# Editing a nanobody against ribosomal protein uL29

The target is large ribosomal subunit protein uL29 from Roseiflexus castenholzii.

Target sequence: MKADELRKLDNEQLRAKLKDCYEELFNLRFQQVMGKLTATGRPRMVRRDIARIKTILRERELGIES

Starting nanobody, numbered sequentially: EVQLVESGGGVVQPGGSLRLSCAASGFSISKANMYWYRQAAGIERELIASISLSGITKYVDSVKGRFTISRDNSENTMYLQMNSLRAEDTGLYYCTADRVSIYNASDPDKEYWGQGTLVTVSS

Modelled complex:
């Protein structure tokens, strides 16, 4: 999900998305253990989304971005 | 700086119990998924137990019913209670976390591991 799409969400929506991203990482790690992970690039994409969400939330906390 | 330190390993007899600790610093364990891995000689590290940031636990079949993962957010420490230990549980036990930092631009896939704690179940 691109940063401009994420910036349209309010803080509650961003925190819900953040939780969903971590839940996906949790499941992907288990899929890897079971040998069932076919989308090997997906964990990196999810981590990238987490970083973007955290950046937006921090900017709003500091008053840099609304 | 992110640091994970495992402790609590030792030598026990079959059927014995140990409690491992994973003390975290540099992040809050309440905001991360946390995992225990073990590595026996000649084998790759394998996931054995996990706890999500929301408290959901998962175990591989070989430890289910014998091992219990838990955490103490006030001590920022994860635990692994190991009961009914068997010879095949012998190995080096590591903890790790799904932690993502906006400041780790050089390696967004970087994983943080402890040094491990050795568990030996005597035959």
């Amino acid at each position: 999900m691109k940063a401009d799409e994420l910036r349209k969400l309010d803080n509650e929506q961003l925190r819900a998305k953040l939780k969903d991203c971590y839940e996906e990482l949790f499941n992907l790690r288990f899929q890897q253990v079971m040998g069932k992970l076919t989308a090997t690039g997906r964990p990196r994409m999810v981590r990238r989304d987490i970083a973007r969400i955290k950046t937006i939330l921090r900017e709003r906390e500091l008053g840099i971005e609304s | 700086e992110v640091q994970l330190v495992e402790s609590g390993g030792g030598v026990v007899q079959p059927g014995g119990s140990l409690r491992l600790s994973c003390a975290a610093s540099g992040f809050s364990i309440s905001k991360a998924n946390m995992y225990w891995y073990r590595q026996a000689a000649g084998i790759e590290r394998e996931l054995i137990a996990s706890i999500s940031l929301s408290g959901i636990t998962k175990y591989v079949d070989s430890v289910k019913g014998r091992f219990t993962i838990s955490r103490d957010n006030s001590e920022n420490t994860m635990y692994l209670q190991m009961n009914s230990l068997r010879a095949e549980d012998t190995g080096l036990y590591y903890c790790t976390a799904d932690r993502v930092s906006i400041y780790n631009a050089s390696d967004p896939d970087k994983e943080y591991w402890g040094q491990g704690t050795l568990v030996t179940v005597s035959s």

Every structure and binding outcome here is computed rather than measured.

## The loops facing the target's helices

Q: Binder Tyr35 rests against target Phe26 and Arg29. Gain, loss or no change from Y35V?

A: A large predicted loss, so the starting design remains the parent, the best design so far. No reliable binding mode emerges, perhaps because valine is too short to reach Arg29.

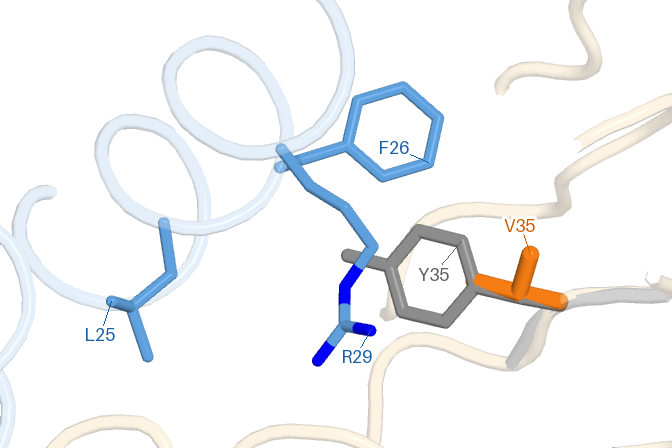
Y35V overlaid on the parent's pose, with the old side chain gray, the new one orange, and target Leu25, Phe26 and Arg29 blue. Throughout, dashed lines are the polar contacts of just the one model drawn; the discussion ignores those that don't recur across predictions.

Q: Binder Leu53 lies against target Tyr22, while Ser54 grazes target Lys19 and Glu23. Is L53E+S54D harmful or helpful?

A: Harmful, the prediction suggests. The binder's placement becomes uncertain; two new acids near target Glu23 may be repelled.

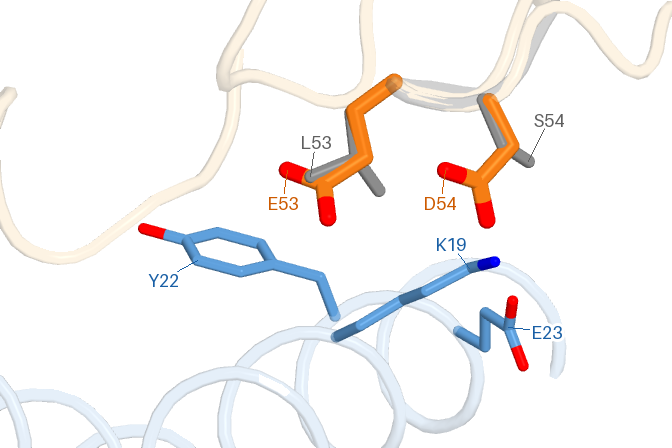
L53E+S54D overlaid on the parent's pose, beside target Lys19, Tyr22 and Glu23.

Q: Binder Lys31 and Ile56 only brush target Tyr22 and Phe26, respectively. May I ask whether K31N+I56R is bad news for binding?

A: No, it is predicted to be neither good nor bad, and the parent stays. Arg56 meets the target through a Glu23 salt bridge, an Asn27 hydrogen bond and Phe26 packing, while Asn31 remains peripheral. Extra contacts need not bring improvement.

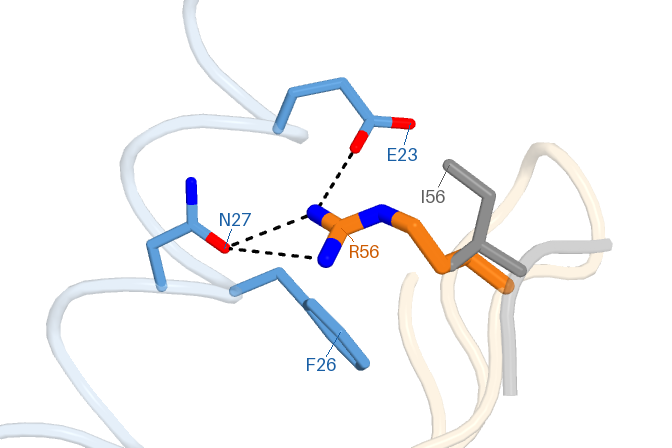
I56R with target Glu23, Phe26 and Asn27.

Q: Binder Arg99 grazes target Tyr22, Tyr103 has no lasting contact, and Glu111 pairs with target Arg29. Does R99M+Y103L+E111Y make the binder stickier?

A: No, less sticky as modelled, with no dependable pose. Losing the acid opposite Arg29 may contribute, though no edit is isolated.

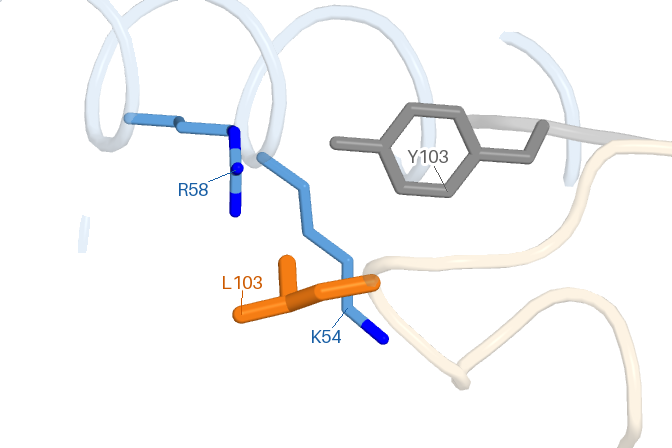
Y103L overlaid on the parent's pose, near target Lys54 and Arg58.

Q: Binder Lys58 touches target Phe26 and Phe30 and hydrogen-bonds to Asn27. Binder Asp98 touches target Tyr22 and Leu25 and pairs with Arg29; binder Ala105 has no steady partner. Would K58L+D98F+A105P count as affinity-maturing?

A: Yes, it matures predicted affinity and becomes the parent. In a shifted pose, Leu58 covers target Phe26 and Phe30, Phe98 meets target Tyr22, and Pro105 sits against target Lys54, Leu57 and Arg58. Binder Ser52 and Ser54 gain hydrogen bonds to target Glu23. The new fit plausibly outweighs the lost polar bonds, but credit belongs to the whole set.

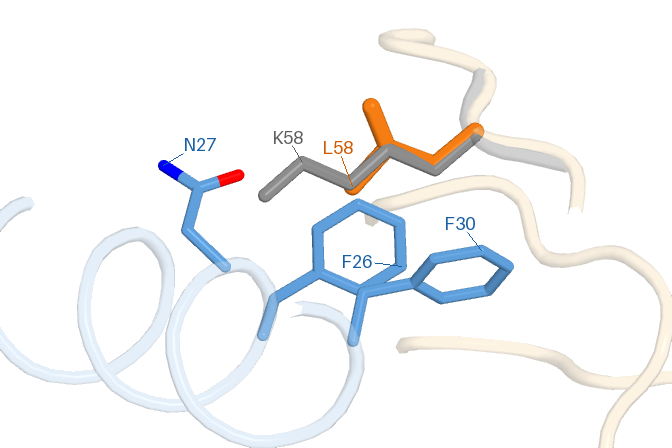
K58L with target Phe26, Asn27 and Phe30, the old binder overlaid on the new pose.

## Around target Glu23, Phe26 and Arg29

Q: Binder Asn33 and Ser52 both touch target Phe26, and Ser52 hydrogen-bonds to target Glu23. Gain, loss or no change from N33D+S52V?

A: A large computed loss, with no convincing pose. Valine cannot replace serine's hydrogen bond, and Asp33 may repel Glu23.

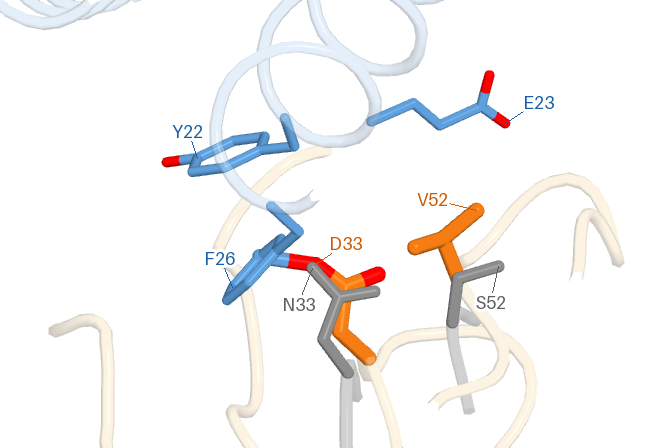
N33D+S52V with target Tyr22, Glu23 and Phe26.

Q: Binder Tyr35 still lies against target Phe26 and Arg29. Is Y35E harmful or helpful?

A: Neither, by prediction, and it is not kept. Glu35 forms a salt bridge to Arg29, while binder Glu111 loses its own and Phe98 leaves target Tyr22. Unlike valine, glutamate reaches Arg29, which may offset the lost packing.

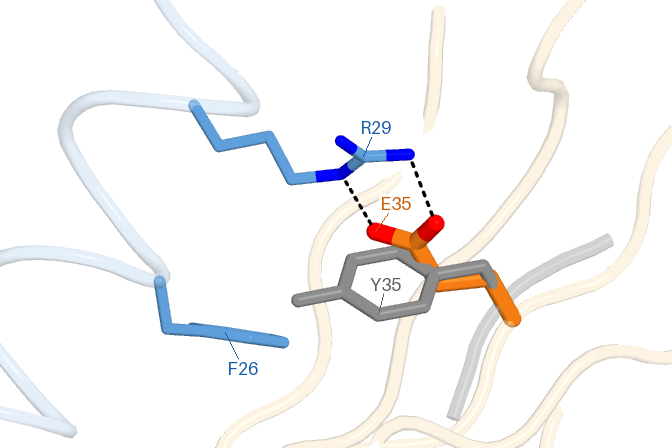
Y35E with target Phe26 and Arg29.

Q: Binder Ser52 bonds to target Glu23 beside Phe26. Might S52L alone be bad news for binding?

A: Yes, very bad news in the prediction, which yields no trustworthy pose. Leucine adds bulk and removes the hydroxyl, suggesting this site needs a small hydrogen-bond donor.

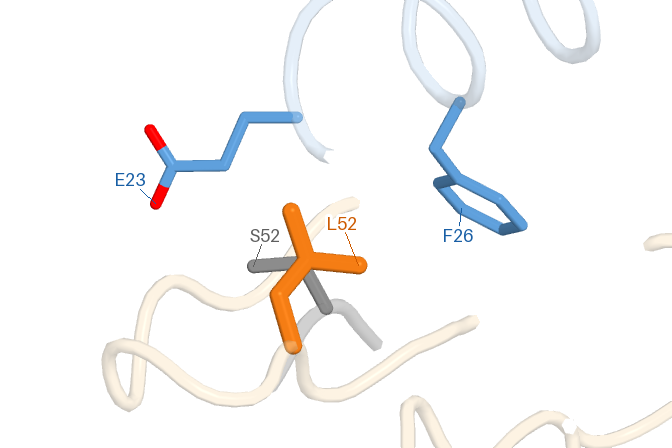
S52L with target Glu23 and Phe26.

Q: Binder Ser50 nestles against target Phe26 and Phe30. Does S50A make the binder stickier?

A: No, about equally sticky as modelled, so the parent stands. Alanine touches both rings too, suggesting this hydroxyl is dispensable.

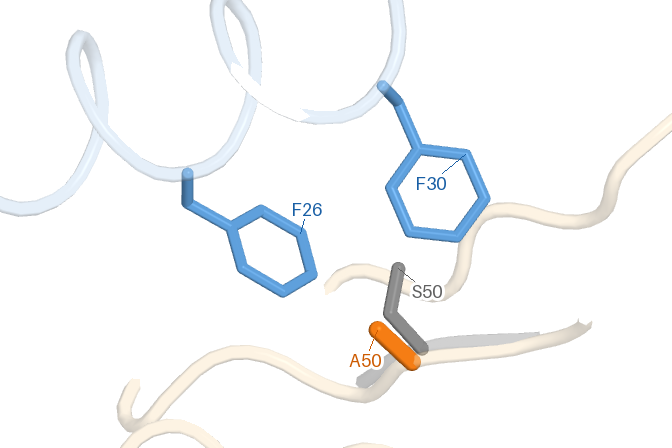
S50A with target Phe26 and Phe30.

## CDR3 and the target's aromatic patch

Q: Binder Arg99 now has no lasting target contact. Would R99V be considered affinity-maturing?

A: Yes, it matures computed affinity and is carried forward. Val99 has no steady partner either, so contacts do not explain the gain.

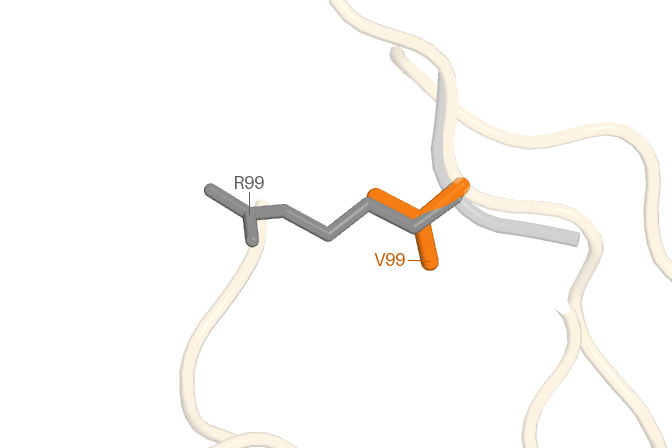
R99V, with no target residue close enough to draw.

Q: Binder Glu111 forms a salt bridge with target Arg29. Gain, loss or no change from E111D?

A: Essentially no predicted change, and the parent stays. The shorter acid keeps the bridge, which may suffice even though binder Tyr37 loses its hydrogen bond to Arg29.

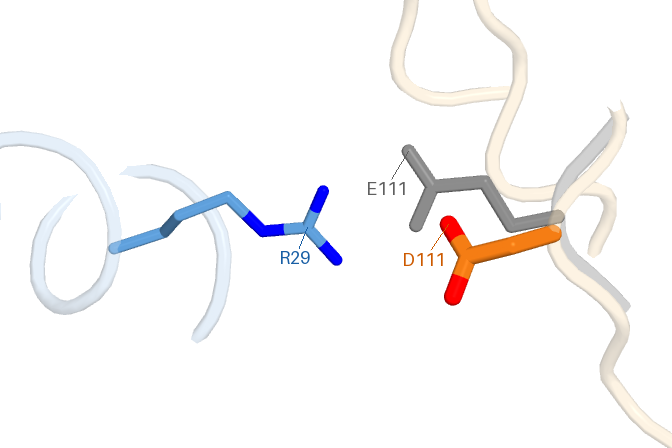
E111D with target Arg29.

Q: Binder Ser50 touches target Phe26, Leu58 covers target Phe26 and Phe30, and Tyr103 leans on target Arg15. Is S50V+L58H+Y103Q harmful or helpful?

A: Harmful, going by the prediction. His58 hydrogen-bonds to target Asn27, and Gln103 makes a backbone bond with Arg15, but binder Asn33 and Ser101 lose their bonds to target Tyr22 and Lys54. The edits together may disturb the wider fit.

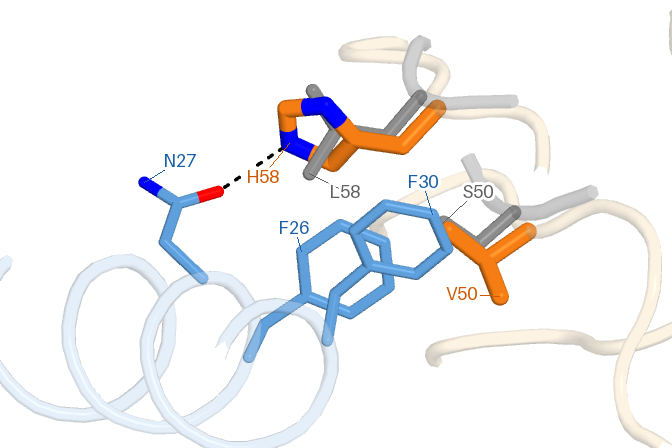
S50V+L58H with target Phe26, Asn27 and Phe30.

Q: Binder Asn33 bonds to target Tyr22's backbone and touches Phe26. Binder Phe98 meets Tyr22, and Pro105 meets target Lys54, Leu57 and Arg58. May I ask whether N33H+F98D+P105A is bad news?

A: Yes, bad news for predicted binding. His33 keeps the backbone bond, Ala105 keeps proline's neighbours, and Asp98 trades Tyr22 for target Arg29. Losing aromatic packing or proline's rigidity could be responsible, as could histidine's bulk.

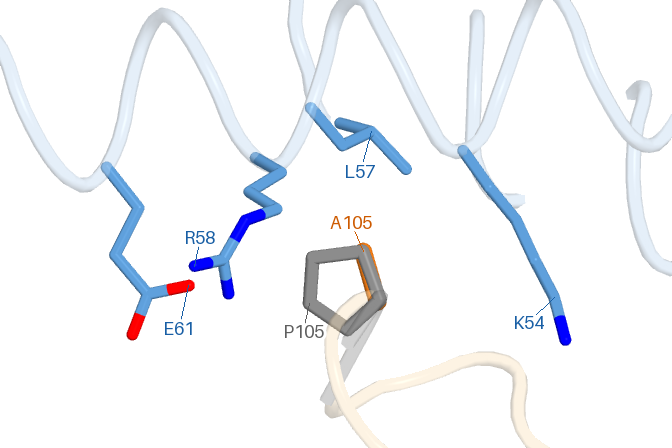
P105A with target Lys54, Leu57, Arg58 and Glu61.

Q: Binder Asn33 holds target Tyr22's backbone and, like Ser50, touches target Phe26; Ser106 skims target Arg58. Does N33S+S50E+S106M make the binder stickier?

A: No, far less sticky as computed. Met106 reaches target Arg58 and Leu62, but the pose shifts, Ser33 lacks the backbone bond, and binder Ser101 and Pro105 let go of target Lys54. Placing charged Glu50 against target Phe26 and Phe30 may also be costly.

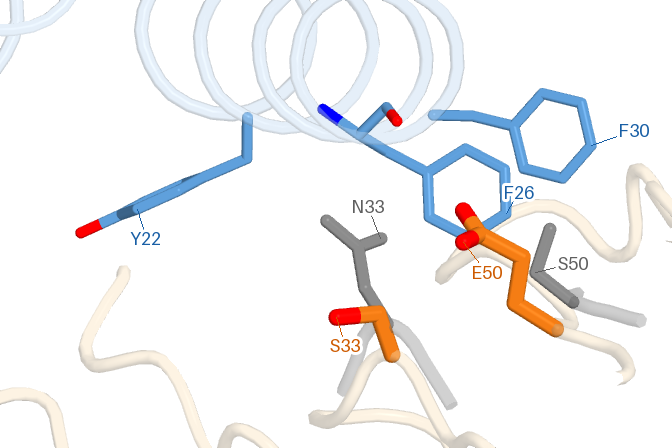
N33S+S50E with target Tyr22, Phe26 and Phe30.

Q: Binder Lys31 has no steady partner, and Glu111 pairs with target Arg29. Would K31D+E111D count as affinity-maturing?

A: Yes, predicted affinity improves, making this the parent. Asp111 keeps the bridge, and Asp31 makes no lasting contact. Since E111D alone is neutral, K31D seems to make the difference, perhaps through longer-range electrostatics; the contacts offer no explanation.

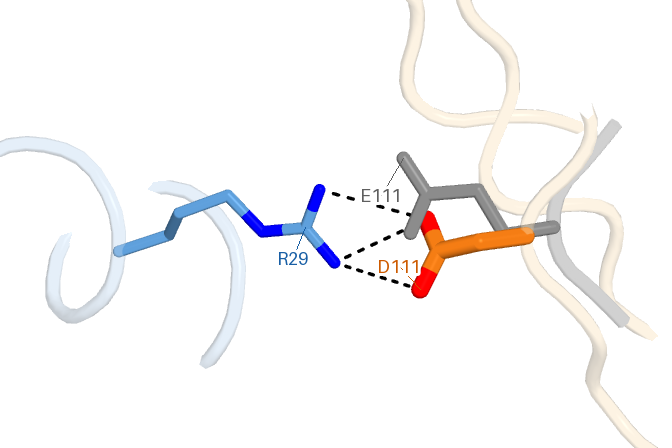
E111D beside target Arg29.

## Around target Tyr22 and Lys54

Q: Binder Asn33 engages target Tyr22's backbone and Phe26, while Pro105 rests on target Lys54, Leu57 and Arg58. Gain, loss or no change from N33F+P105S?

A: A predicted loss. Phe33 touches target Tyr22, Glu23 and Phe26 without the backbone bond. Ser105 bonds to target Glu61 but leaves Lys54, and binder Asp111 loses its bridge. The new contacts apparently fail to compensate.

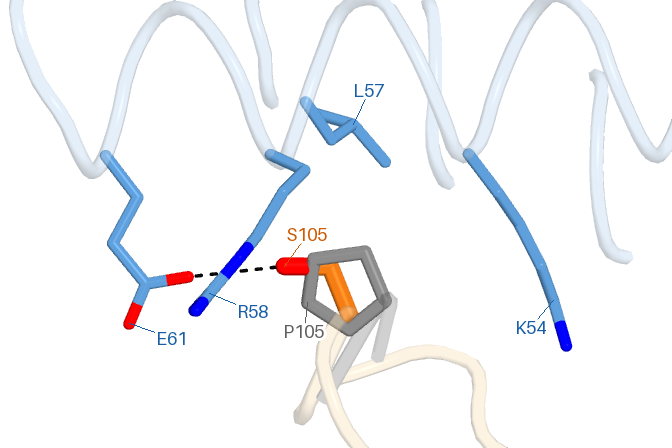
P105S with target Lys54, Leu57, Arg58 and Glu61.

Q: Starting from those same contacts of binder Asn33 and Pro105, is N33V+P105D harmful or helpful?

A: Very harmful, as modelled. Val33 retains only target Phe26. Asp105 pairs with target Arg15 but gives up proline's packing and sits near target Glu61, which probably repels it.

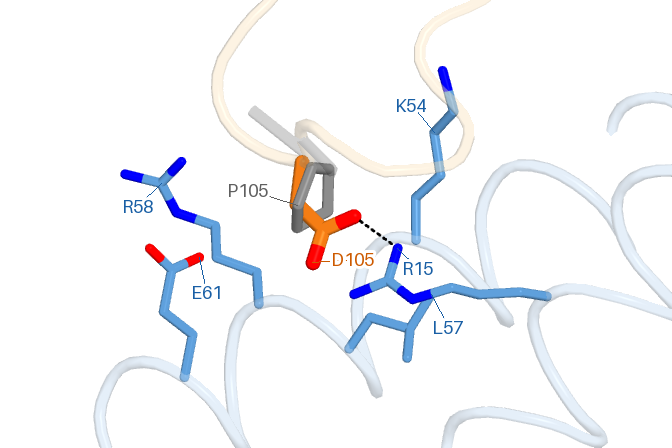
P105D with target Arg15, Lys54, Leu57, Arg58 and Glu61.

Q: Binder Ser54 hydrogen-bonds to target Glu23, and Tyr59 brushes target Phe30. Is S54G+Y59G bad news, if I may ask?

A: No, neither good nor bad in the prediction, and the parent stays. Gly54 bonds to Glu23 through the backbone, apparently replacing the hydroxyl's role, while Gly59 stays marginal.

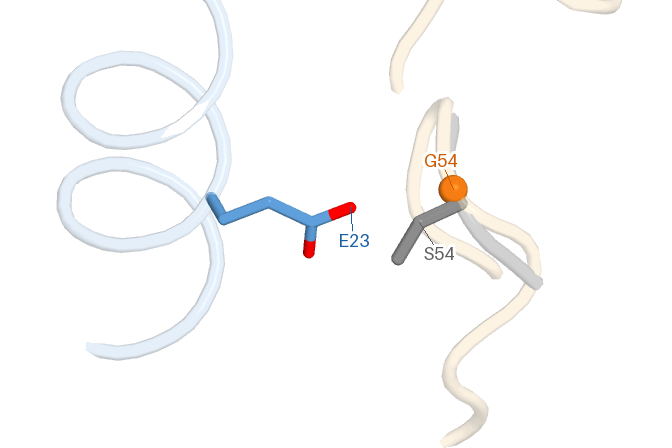
S54G with target Glu23.

Q: Binder Asp109 touches and hydrogen-bonds to target Tyr22 and pairs with target Lys54. Does D109W make the binder stickier?

A: No, it is expected to be far less sticky. The pose shifts, Trp109 lands on target Leu25, Arg47 and Ile50, and binder Ile102 loses target Arg15 and Lys19. The bulky ring seems a poor substitute for a polar anchor.

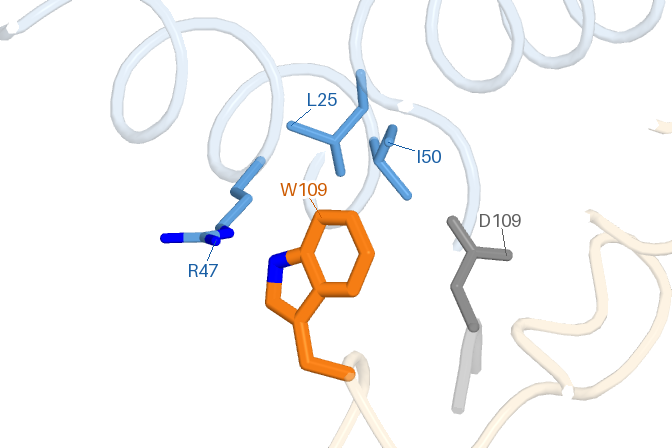
D109W with target Leu25, Arg47 and Ile50, the old binder overlaid on the new pose.

## The whole interface

The best design carries K31D+K58L+D98F+R99V+A105P+E111D and is predicted to bind far better than the start, in a confidently modelled pose.

Final sequence: EVQLVESGGGVVQPGGSLRLSCAASGFSISDANMYWYRQAAGIERELIASISLSGITLYVDSVKGRFTISRDNSENTMYLQMNSLRAEDTGLYYCTAFVVSIYNPSDPDKDYWGQGTLVTVSS

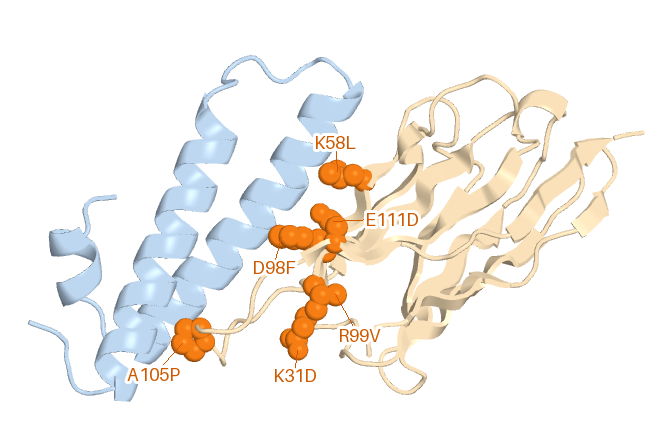
The final complex, with the target pale blue, the binder pale orange and the changed side chains as orange spheres.

The predictions favor nonpolar cover for the target's aromatic rings: binder Tyr35, Leu47 and Leu58 around target Phe26 and Phe30, and binder Leu53, Phe98, Val100 and Ile102 around target Tyr22. Binder Pro105 extends the packing to target Lys54, Leu57 and Arg58, though the evidence for Leu58, Phe98 and Pro105 comes only from combined edits.

They also favor well-placed polar groups on the binder: Ser52 for target Glu23, Asp109 for target Tyr22 and Lys54, either acid at 111 for target Arg29, and probably Asn33 for Tyr22's backbone. Binder position 50 accepts small serine or alanine, and Val99 and Asp31 appear useful without direct contact.

The predictions argue against valine at binder position 35, leucine at 52 and tryptophan at 109. Less certainly, they discourage acids facing target Glu23, Glu61 or the paired rings of Phe26 and Phe30.